Side-chain changes in a minibinder against a Velvet domain-containing protein

The target was a Velvet domain-containing protein from Sordariaceae.

Target sequence: MSTSTSGGASFVVQPPEFILTEQNINILAVVRYGPLPPTLLPEDLHALLCLGNPDAKPLADRTVYPVQTGQGLAVTGVALPGEEDRHGAPYAFFLFHNAKFPKEGNYKVGISINEDKIDLTNLAQLWSREFTVGEVAGDMRRSPGEQRIIDKLKDAGVFGAN

Starting binder sequence: SEVEEEEDRVVNPYKQLSVEGRLRYLHGSLQLLGLDMNGKAAALRAYLAEDPRRRAPLVLRKDGVRVELEVVAVDEEEGLATIRARVRRRR

In silico complex, binder last:
């Protein structure tokens, strides 16, 4: 069943179900959080991505950092034009891109969304669908809804270095 | 009632990250394990500011849950610390 929604957070783009070992994945996942109350700005929100096993537990002995900056830094939220709730409240979107998986296995990614101001407050956590890294290539095609969000992220300039 | 104990491990990059980066990563990892770390940032920050090779265990308590964090391995080449979270809950 879907475990992609938790505390106002959901995956807009899930990881591909099948990934080749060492394949460069341009878009690993996109997560949305909200709607945001007036006091909460997207840039004050950060999302951490962890690699985990199919039982939704972070992996302890191996780390793959599918990170925008290549160093495990939290990804900052961004609002997208036209992506508001029916009352005009924005959502925060988080893009995880430029990922590689060096080791075969069955995995999930876990996302922790935090407000990072004076203190660090967890707002939501969710786990992706299970995916397999191995010798089978996945279908990277996007639905129209996913592609709309991806195009808006490109227009917002959140695809980092390159 | 009986006490349940469990143990999990998380990896924390330390050479590549500032103390604040380490905090974000450890806090998030523990939250993903179902451990509520809200209100614990100061304790975690102080813990992470110390050298992982000499770092004393940290005990955190919240809502009847006791979490002990201990560095059990350091990979200096990869800049990773493996932290064991031992969790004790009432049943």
């Amino acid at each position: 069943m879907s475990t992609s929604t938790s505390g106002g957070a959901s995956f807009v783009v899930q990881p591909p179900e099948f990934i080749l070992t060492e394949q460069n994945i341009n878009i690993l996942a996109v997560v949305r959080y909200g709607p945001l109350p007036p006091t909460l700005l997207p840039e004050d929100l950060h999302a951490l991505l962890c690699l985990g096993n199919p039982d939704a537990k972070p992996l302890a002995d191996r780390t793959v950092y599918p990170v925008q900056t290549g160093q495990g830094l939290a990804v900052t939220g961004v609002a997208l034009p036209g992506e508001e709730d029916r009352h005009g409240a924005p959502y925060a979107f988080f893009l995880f891109h430029n990922a590689k998986f060096p080791k075969e296995g069955n995995y999930k990614v876990g996302i922790s969304i935090n407000e990072d101001k004076i203190d660090l407050t967890n707002l939501a956590q969710l786990w992706s669908r299970e995916f397999t890294v191995g010798e089978v290539a996945g279908d990277m095609r996007r639905s129209p809804g996913e592609q709309r969000i991806i195009d808006k992220l490109k227009d917002a300039g959140v695809f980092g270095a390159n | 009632s009986e006490v349940e104990e469990e143990e999990d491990r998380v990896v924390n990059p330390y050479k590549q990250l500032s103390v604040e980066g380490r905090l974000r990563y450890l806090h998030g990892s523990l939250q993903l394990l179902g451990l509520d770390m809200n209100g614990k940032a100061a304790a975690l920050r102080a813990y992470l500011a110390e050298d992982p090779r000499r770092r004393a265990p940290l005990v955190l308590r919240k809502d009847g849950v006791r979490v002990e964090l201990e560095v059990v391995a350091v990979d200096e080449e990869e800049g990773l610390a493996t932290i064991r979270a031992r969790v004790r809950r009432r049943r």

Nothing here was measured experimentally; both the structures and the effects on binding were computational predictions.

1. The first variant put arginine in place of Gln31, a residue in the binder's first helix that rested against target Asn122. It came out far behind the starting design in the prediction and was dropped. The model found no reliable way to dock it, so contacts could not explain the result, though a longer, positively charged side chain may have fitted this neutral polar spot poorly.

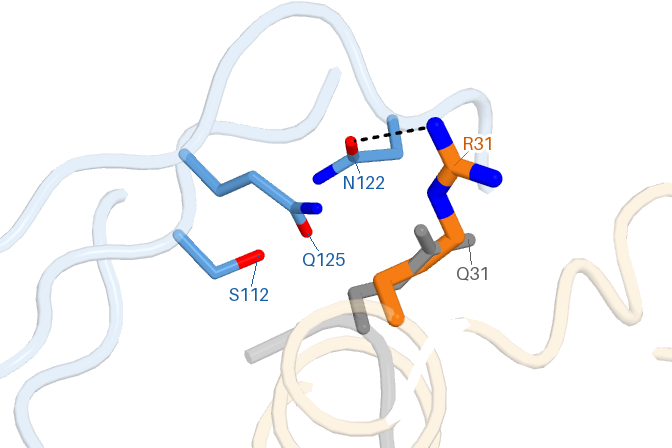
Arginine in place of Gln31, with target Ser112, Asn122 and Gln125; close-ups show the old side chain gray, the new one orange and target residues blue. The close-ups each come from a single predicted structure, whose polar contacts are dashed; some don't hold up in repeat predictions, and the text doesn't count them.

2. Next came glutamate in place of Pro13, valine in place of Leu32 and glutamine in place of Asn38. Pro13 had no consistent partner, Leu32 lay against target Cys50, Gly110, Ile111, Ser112 and Trp127, and the loop residue Asn38 met target Thr121 and Asn122, hydrogen-bonding to the latter's backbone. The combination was computed to be highly unfavorable. In a shifted pose, Val32 reached only target Cys50 and Pro58, Gln38 grazed the target, and Glu13 stayed unengaged. Valine was plausibly too short for leucine's patch, but its effect was not separated from the others.

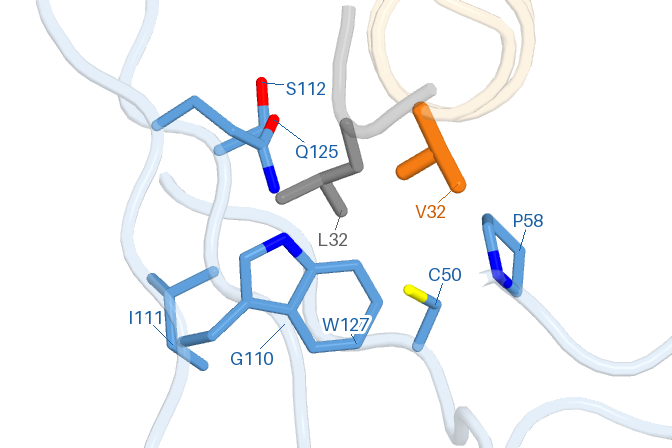
Valine in place of Leu32, with target residues including Cys50, Pro58, Ile111 and Trp127.

3. Alanine in place of Arg24 altered a helix residue that formed a salt bridge with target Asp116. This variant was expected to be a weaker binder than the start, which remained the running best. Ala24 only brushed target Leu48 and Leu120, and the binder moved, gaining some packing but losing the salt bridge from its Asp8 to target Lys57. The lost charge pairs probably outweighed the gains in this setting.

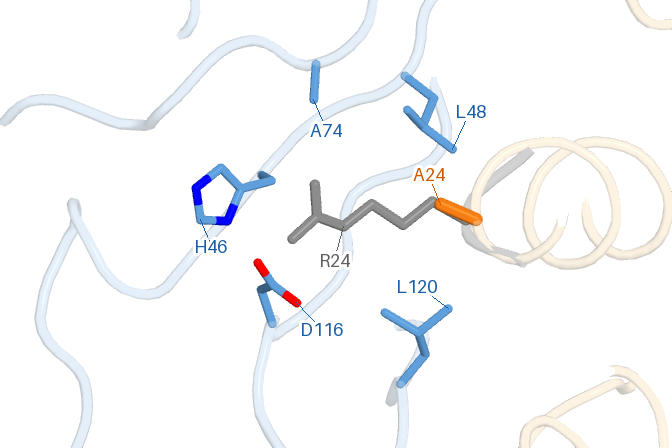
Alanine in place of Arg24, with target His46, Leu48, Ala74, Asp116 and Leu120.

4. This variant combined glycine in place of Leu17, phenylalanine in place of Tyr25 and glutamine in place of Leu33. Leu17, in a loop, touched target Leu73, while Tyr25 and Leu33 on the helix touched target Leu48 and Pro58, respectively. The prediction put it far behind the start. No trustworthy complex emerged. Giving up the leucines may have cost hydrophobic packing, although no single change could be blamed.

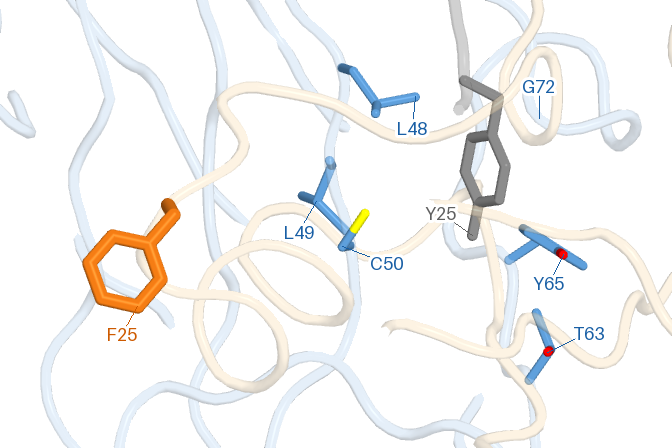
Phenylalanine in place of Tyr25, laid onto the earlier design's pose, with target residues including Leu48, Cys50 and Tyr65.

5. On the binder's first strand, isoleucine went in place of Val11, which contacted target Ala60. The change was computed to be favorable, and the variant became the running best. Ile11 kept that contact and also reached target Tyr65, while binder Asp75 settled against target Arg62. Isoleucine retains the beta branching that suits a strand, and its extra carbon likely let it reach the aromatic ring.

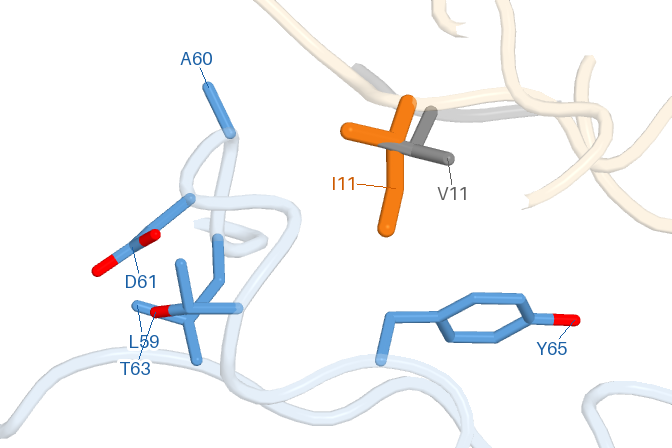
Isoleucine in place of Val11, with target Leu59, Ala60, Asp61, Thr63 and Tyr65.

6. Serine in place of Asp75, aspartate in place of Glu78 and histidine in place of Leu80 were tried together. All the old residues faced target Arg62: Asp75 on the third strand formed a salt bridge with it, Glu78 in a loop grazed it, and Leu80 on the fourth strand leaned on it. A much weaker binder was expected, and the running best stood. The variant could not be placed with confidence. Disturbing the surroundings of that arginine was one possible cause.

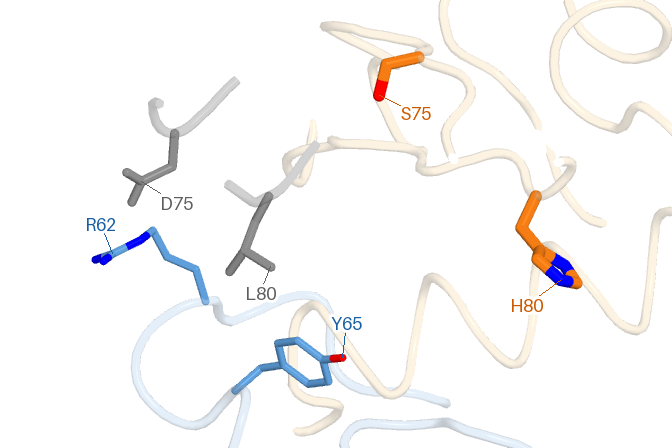
Histidine in place of Leu80 and serine in place of Asp75, laid onto the earlier design's pose, with target Arg62 and Tyr65.

7. Another set had isoleucine in place of Leu23, histidine in place of Arg24 and threonine in place of Gly39. Leu23 sat against target Leu120, Arg24 paired with target Asp116, and Gly39, in a loop, skimmed target Asp119 and Leu120. In the prediction it came out far behind the running best. Its binding geometry was uncertain, leaving the cause open. Beta branching in a helix, a lost salt bridge or a less flexible loop could each have contributed.

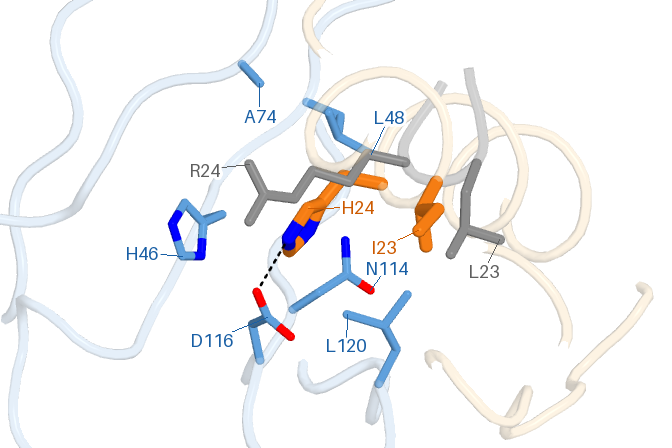
Histidine in place of Arg24 and isoleucine in place of Leu23, with target residues including Leu48, Asp116 and Leu120.

8. Phenylalanine was put in place of His27, a helix residue lying against target Leu120. This variant came out ahead in the prediction, so Phe27 joined Ile11 in the running best. The new ring covered target Asn114, Thr121 and Asn122 as well as Leu120. The pose also shifted: binder Asp8 formed a salt bridge with target Arg62, and binder Arg9 made a backbone-to-backbone hydrogen bond with the same residue, while Ile11 left target Ala60. A larger, nonpolar ring probably suited this surface better and may have helped seat the binder's strand.

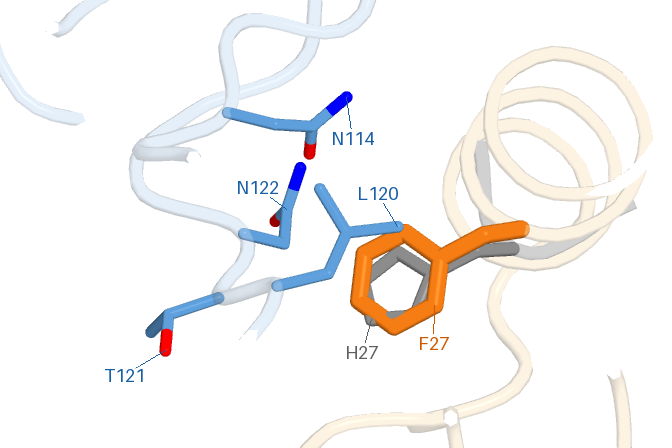
Phenylalanine in place of His27, with target Asn114, Leu120, Thr121 and Asn122.

9. Methionine in place of Leu32 followed. By then the leucine touched target Cys50, Gly110, Ile111, Ser112, Gln125 and Trp127, and its backbone hydrogen-bonded to Trp127. The prediction came out about level with the running best, and leucine stayed. Met32 covered the same patch plus target Leu126, but that hydrogen bond was absent and binder Tyr25 lost contact with target Cys50. The patch seemed to accept either hydrophobic side chain.

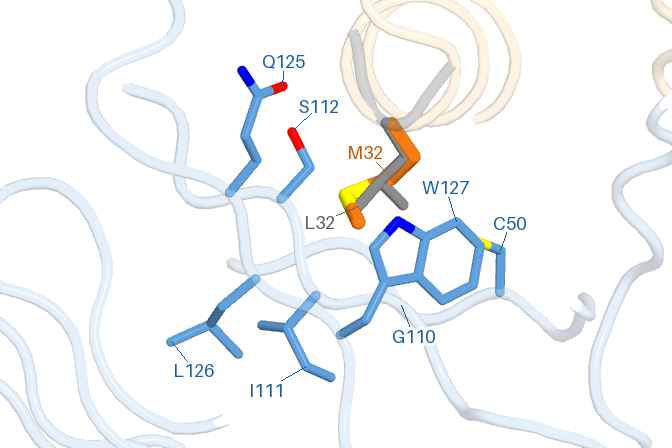
Methionine in place of Leu32, with target residues including Cys50, Ile111, Leu126 and Trp127.

10. Isoleucine in place of Phe27 exchanged the ring that spanned target Asn114, Leu120, Thr121 and Asn122 for an aliphatic group. The change was computed to be unfavorable, and phenylalanine was kept. Ile27 made only glancing contact with target Leu120, and binder Leu32 and Asn38 each lost some packing. Hydrophobicity alone was apparently not enough, and the broad, flat ring likely mattered.

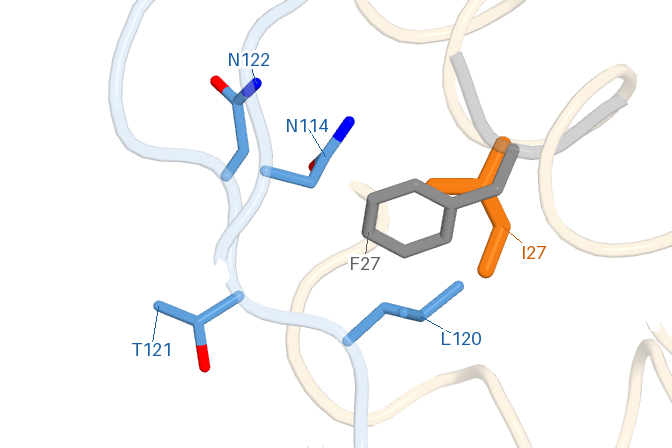
Isoleucine in place of Phe27, with target Asn114, Leu120, Thr121 and Asn122.

11. Aspartate went in place of Glu7, a first-strand residue in faint contact with target Leu59 and Arg62. Binding was expected to be essentially unchanged, and the change was not kept. Asp7 still brushed target Leu59. Shortening a peripheral side chain while keeping its charge presumably disturbed little.

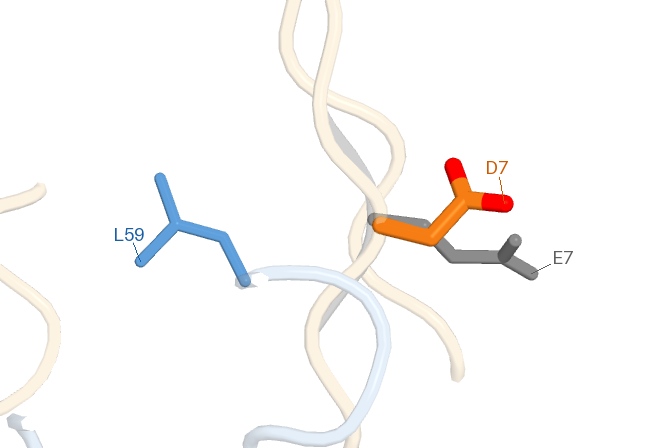
Aspartate in place of Glu7, with target Leu59.

12. This variant carried isoleucine in place of Val10, arginine in place of Lys15 and arginine in place of the binder's Lys62. Val10 lightly touched target Val64, and neither lysine had a lasting target contact. It came out behind the running best in the prediction. Ile10 grazed target Ala60 instead, the new arginines stayed unengaged, and a shift in pose broke the links from binder Asp8 and Arg9 to target Arg62. That loss may explain the result, although which change caused it was unclear.

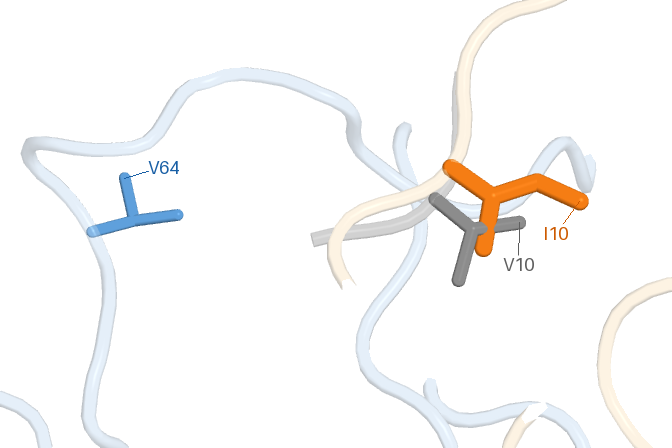
Isoleucine in place of Val10, with target Val64.

13. The helix then received alanine in place of Arg24, histidine in place of Gly28 and methionine in place of Leu32. Arg24 paired with target Asp116, Gly28 scarcely reached target Leu48, Ser112 and Asn114, and Leu32 occupied the patch around target Cys50 and Trp127. The variant was expected to be a stronger binder and became the running best. His28 nestled against target Leu48, Leu49, Cys50, Ile111 and Ser112, hydrogen-bonding to Ser112 and the Cys50 backbone. Ala24 met target Leu48, Met32 kept leucine's contacts, and binder Arg9 gained a salt bridge with target Asp61. Histidine plausibly filled space that glycine had left open, but it was never tried alone, so the gain belonged to the set. Singly, in earlier backgrounds, Ala24 had been computed to be unfavorable and Met32 neutral.

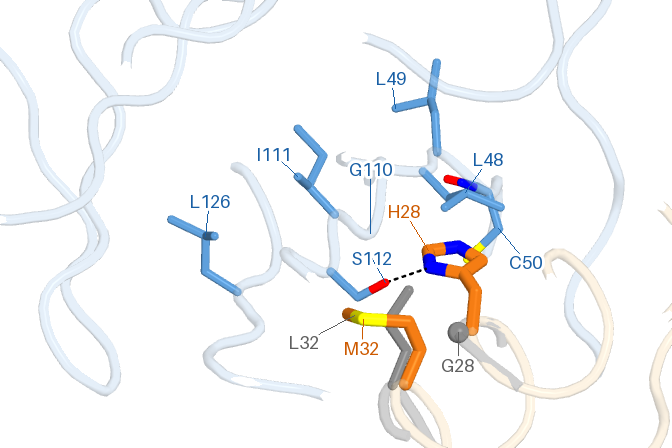
Methionine in place of Leu32 and histidine in place of Gly28, with target residues including Leu48, Cys50, Ile111 and Ser112.

14. Glutamate was tried in place of Arg9, which formed the salt bridge with target Asp61, lay against target Thr63 and paired its backbone with those of target Arg62 and Val64. The change was computed to be strongly unfavorable and was discarded. Glu9 held no persistent contact, and binder Val10, Pro13 and Tyr25 lost packing too. Repulsion from target Asp61 likely loosened the whole strand.

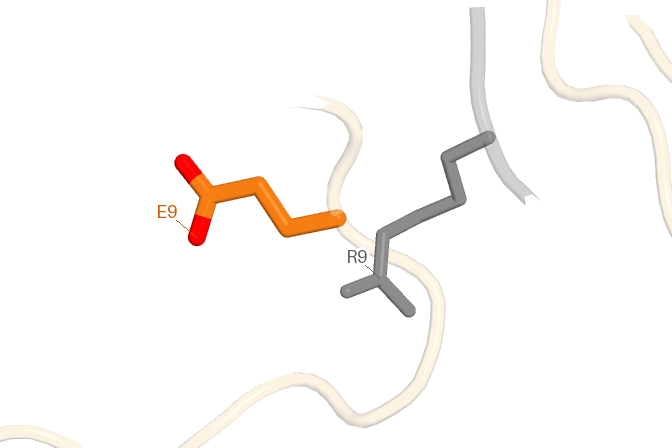
Glutamate in place of Arg9, with the old binder laid onto the new pose and no target residue near enough to draw.

15. Asparagine in place of Met32 changed the residue that contacted target Cys50, Gly110, Ile111, Ser112, Gln125 and Trp127. The prediction left this variant far behind the running best. No dependable bound structure was obtained. A short, polar amide probably could not cover this largely nonpolar patch as leucine and methionine had.

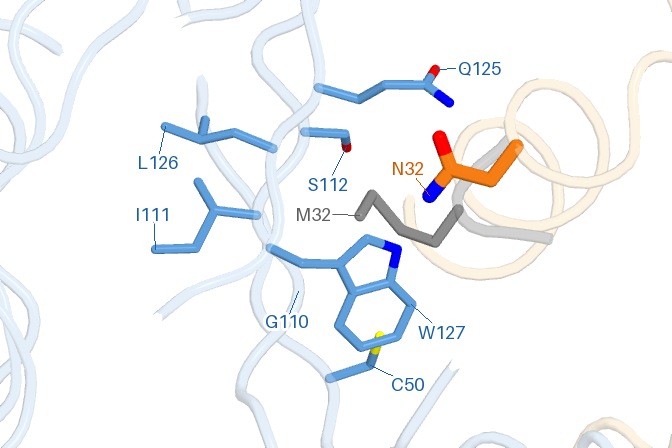
Asparagine in place of Met32, laid onto the earlier design's pose, with target residues including Cys50, Ile111 and Trp127.

The best design overall was variant 13, carrying Ile11, Ala24, Phe27, His28 and Met32. It came out far ahead of the start in the prediction, with a confidently modelled interface.

Final binder sequence: SEVEEEEDRVINPYKQLSVEGRLAYLFHSLQMLGLDMNGKAAALRAYLAEDPRRRAPLVLRKDGVRVELEVVAVDEEEGLATIRARVRRRR

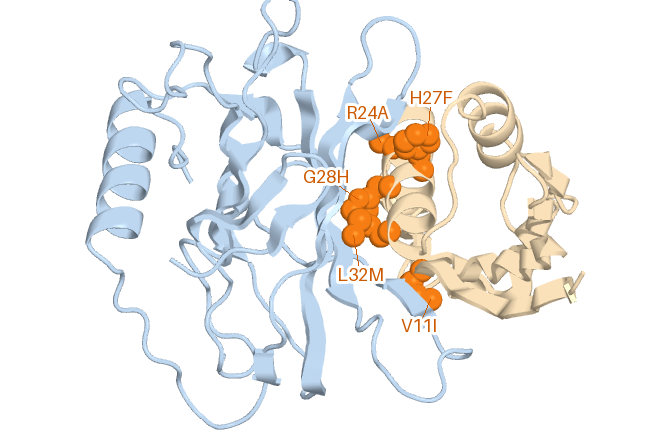
The whole final complex, with the target pale blue, the binder pale orange and side chains that differ from the start as orange spheres.

The predictions favored a binder that held this target with both a helix and a strand. On the helix, they favored a nonpolar aromatic ring at position 27 over target Leu120 to Asn122, glutamine at 31 beside target Asn122 and Gln125, and leucine or methionine at 32 against target Cys50 and Trp127. Histidine at 28, offering both packing and hydrogen bonds, was favored in company with Ala24 and Met32. On the strand, they favored backbone pairing with target Arg62 and Val64, an acidic residue at binder position 8 facing target Arg62, arginine at 9 facing target Asp61, and isoleucine at 11 against target Tyr65.

They disfavored a negative charge at binder position 9, isoleucine at 27, arginine at 31, a short polar residue at 32, and alanine at 24 on its own. Binder Leu17, Leu23, Tyr25, Leu33 and Asn38 also lined the final interface. They were changed only in combinations, all computed to be highly unfavorable, so the predictions supported keeping them without showing how much each contributed.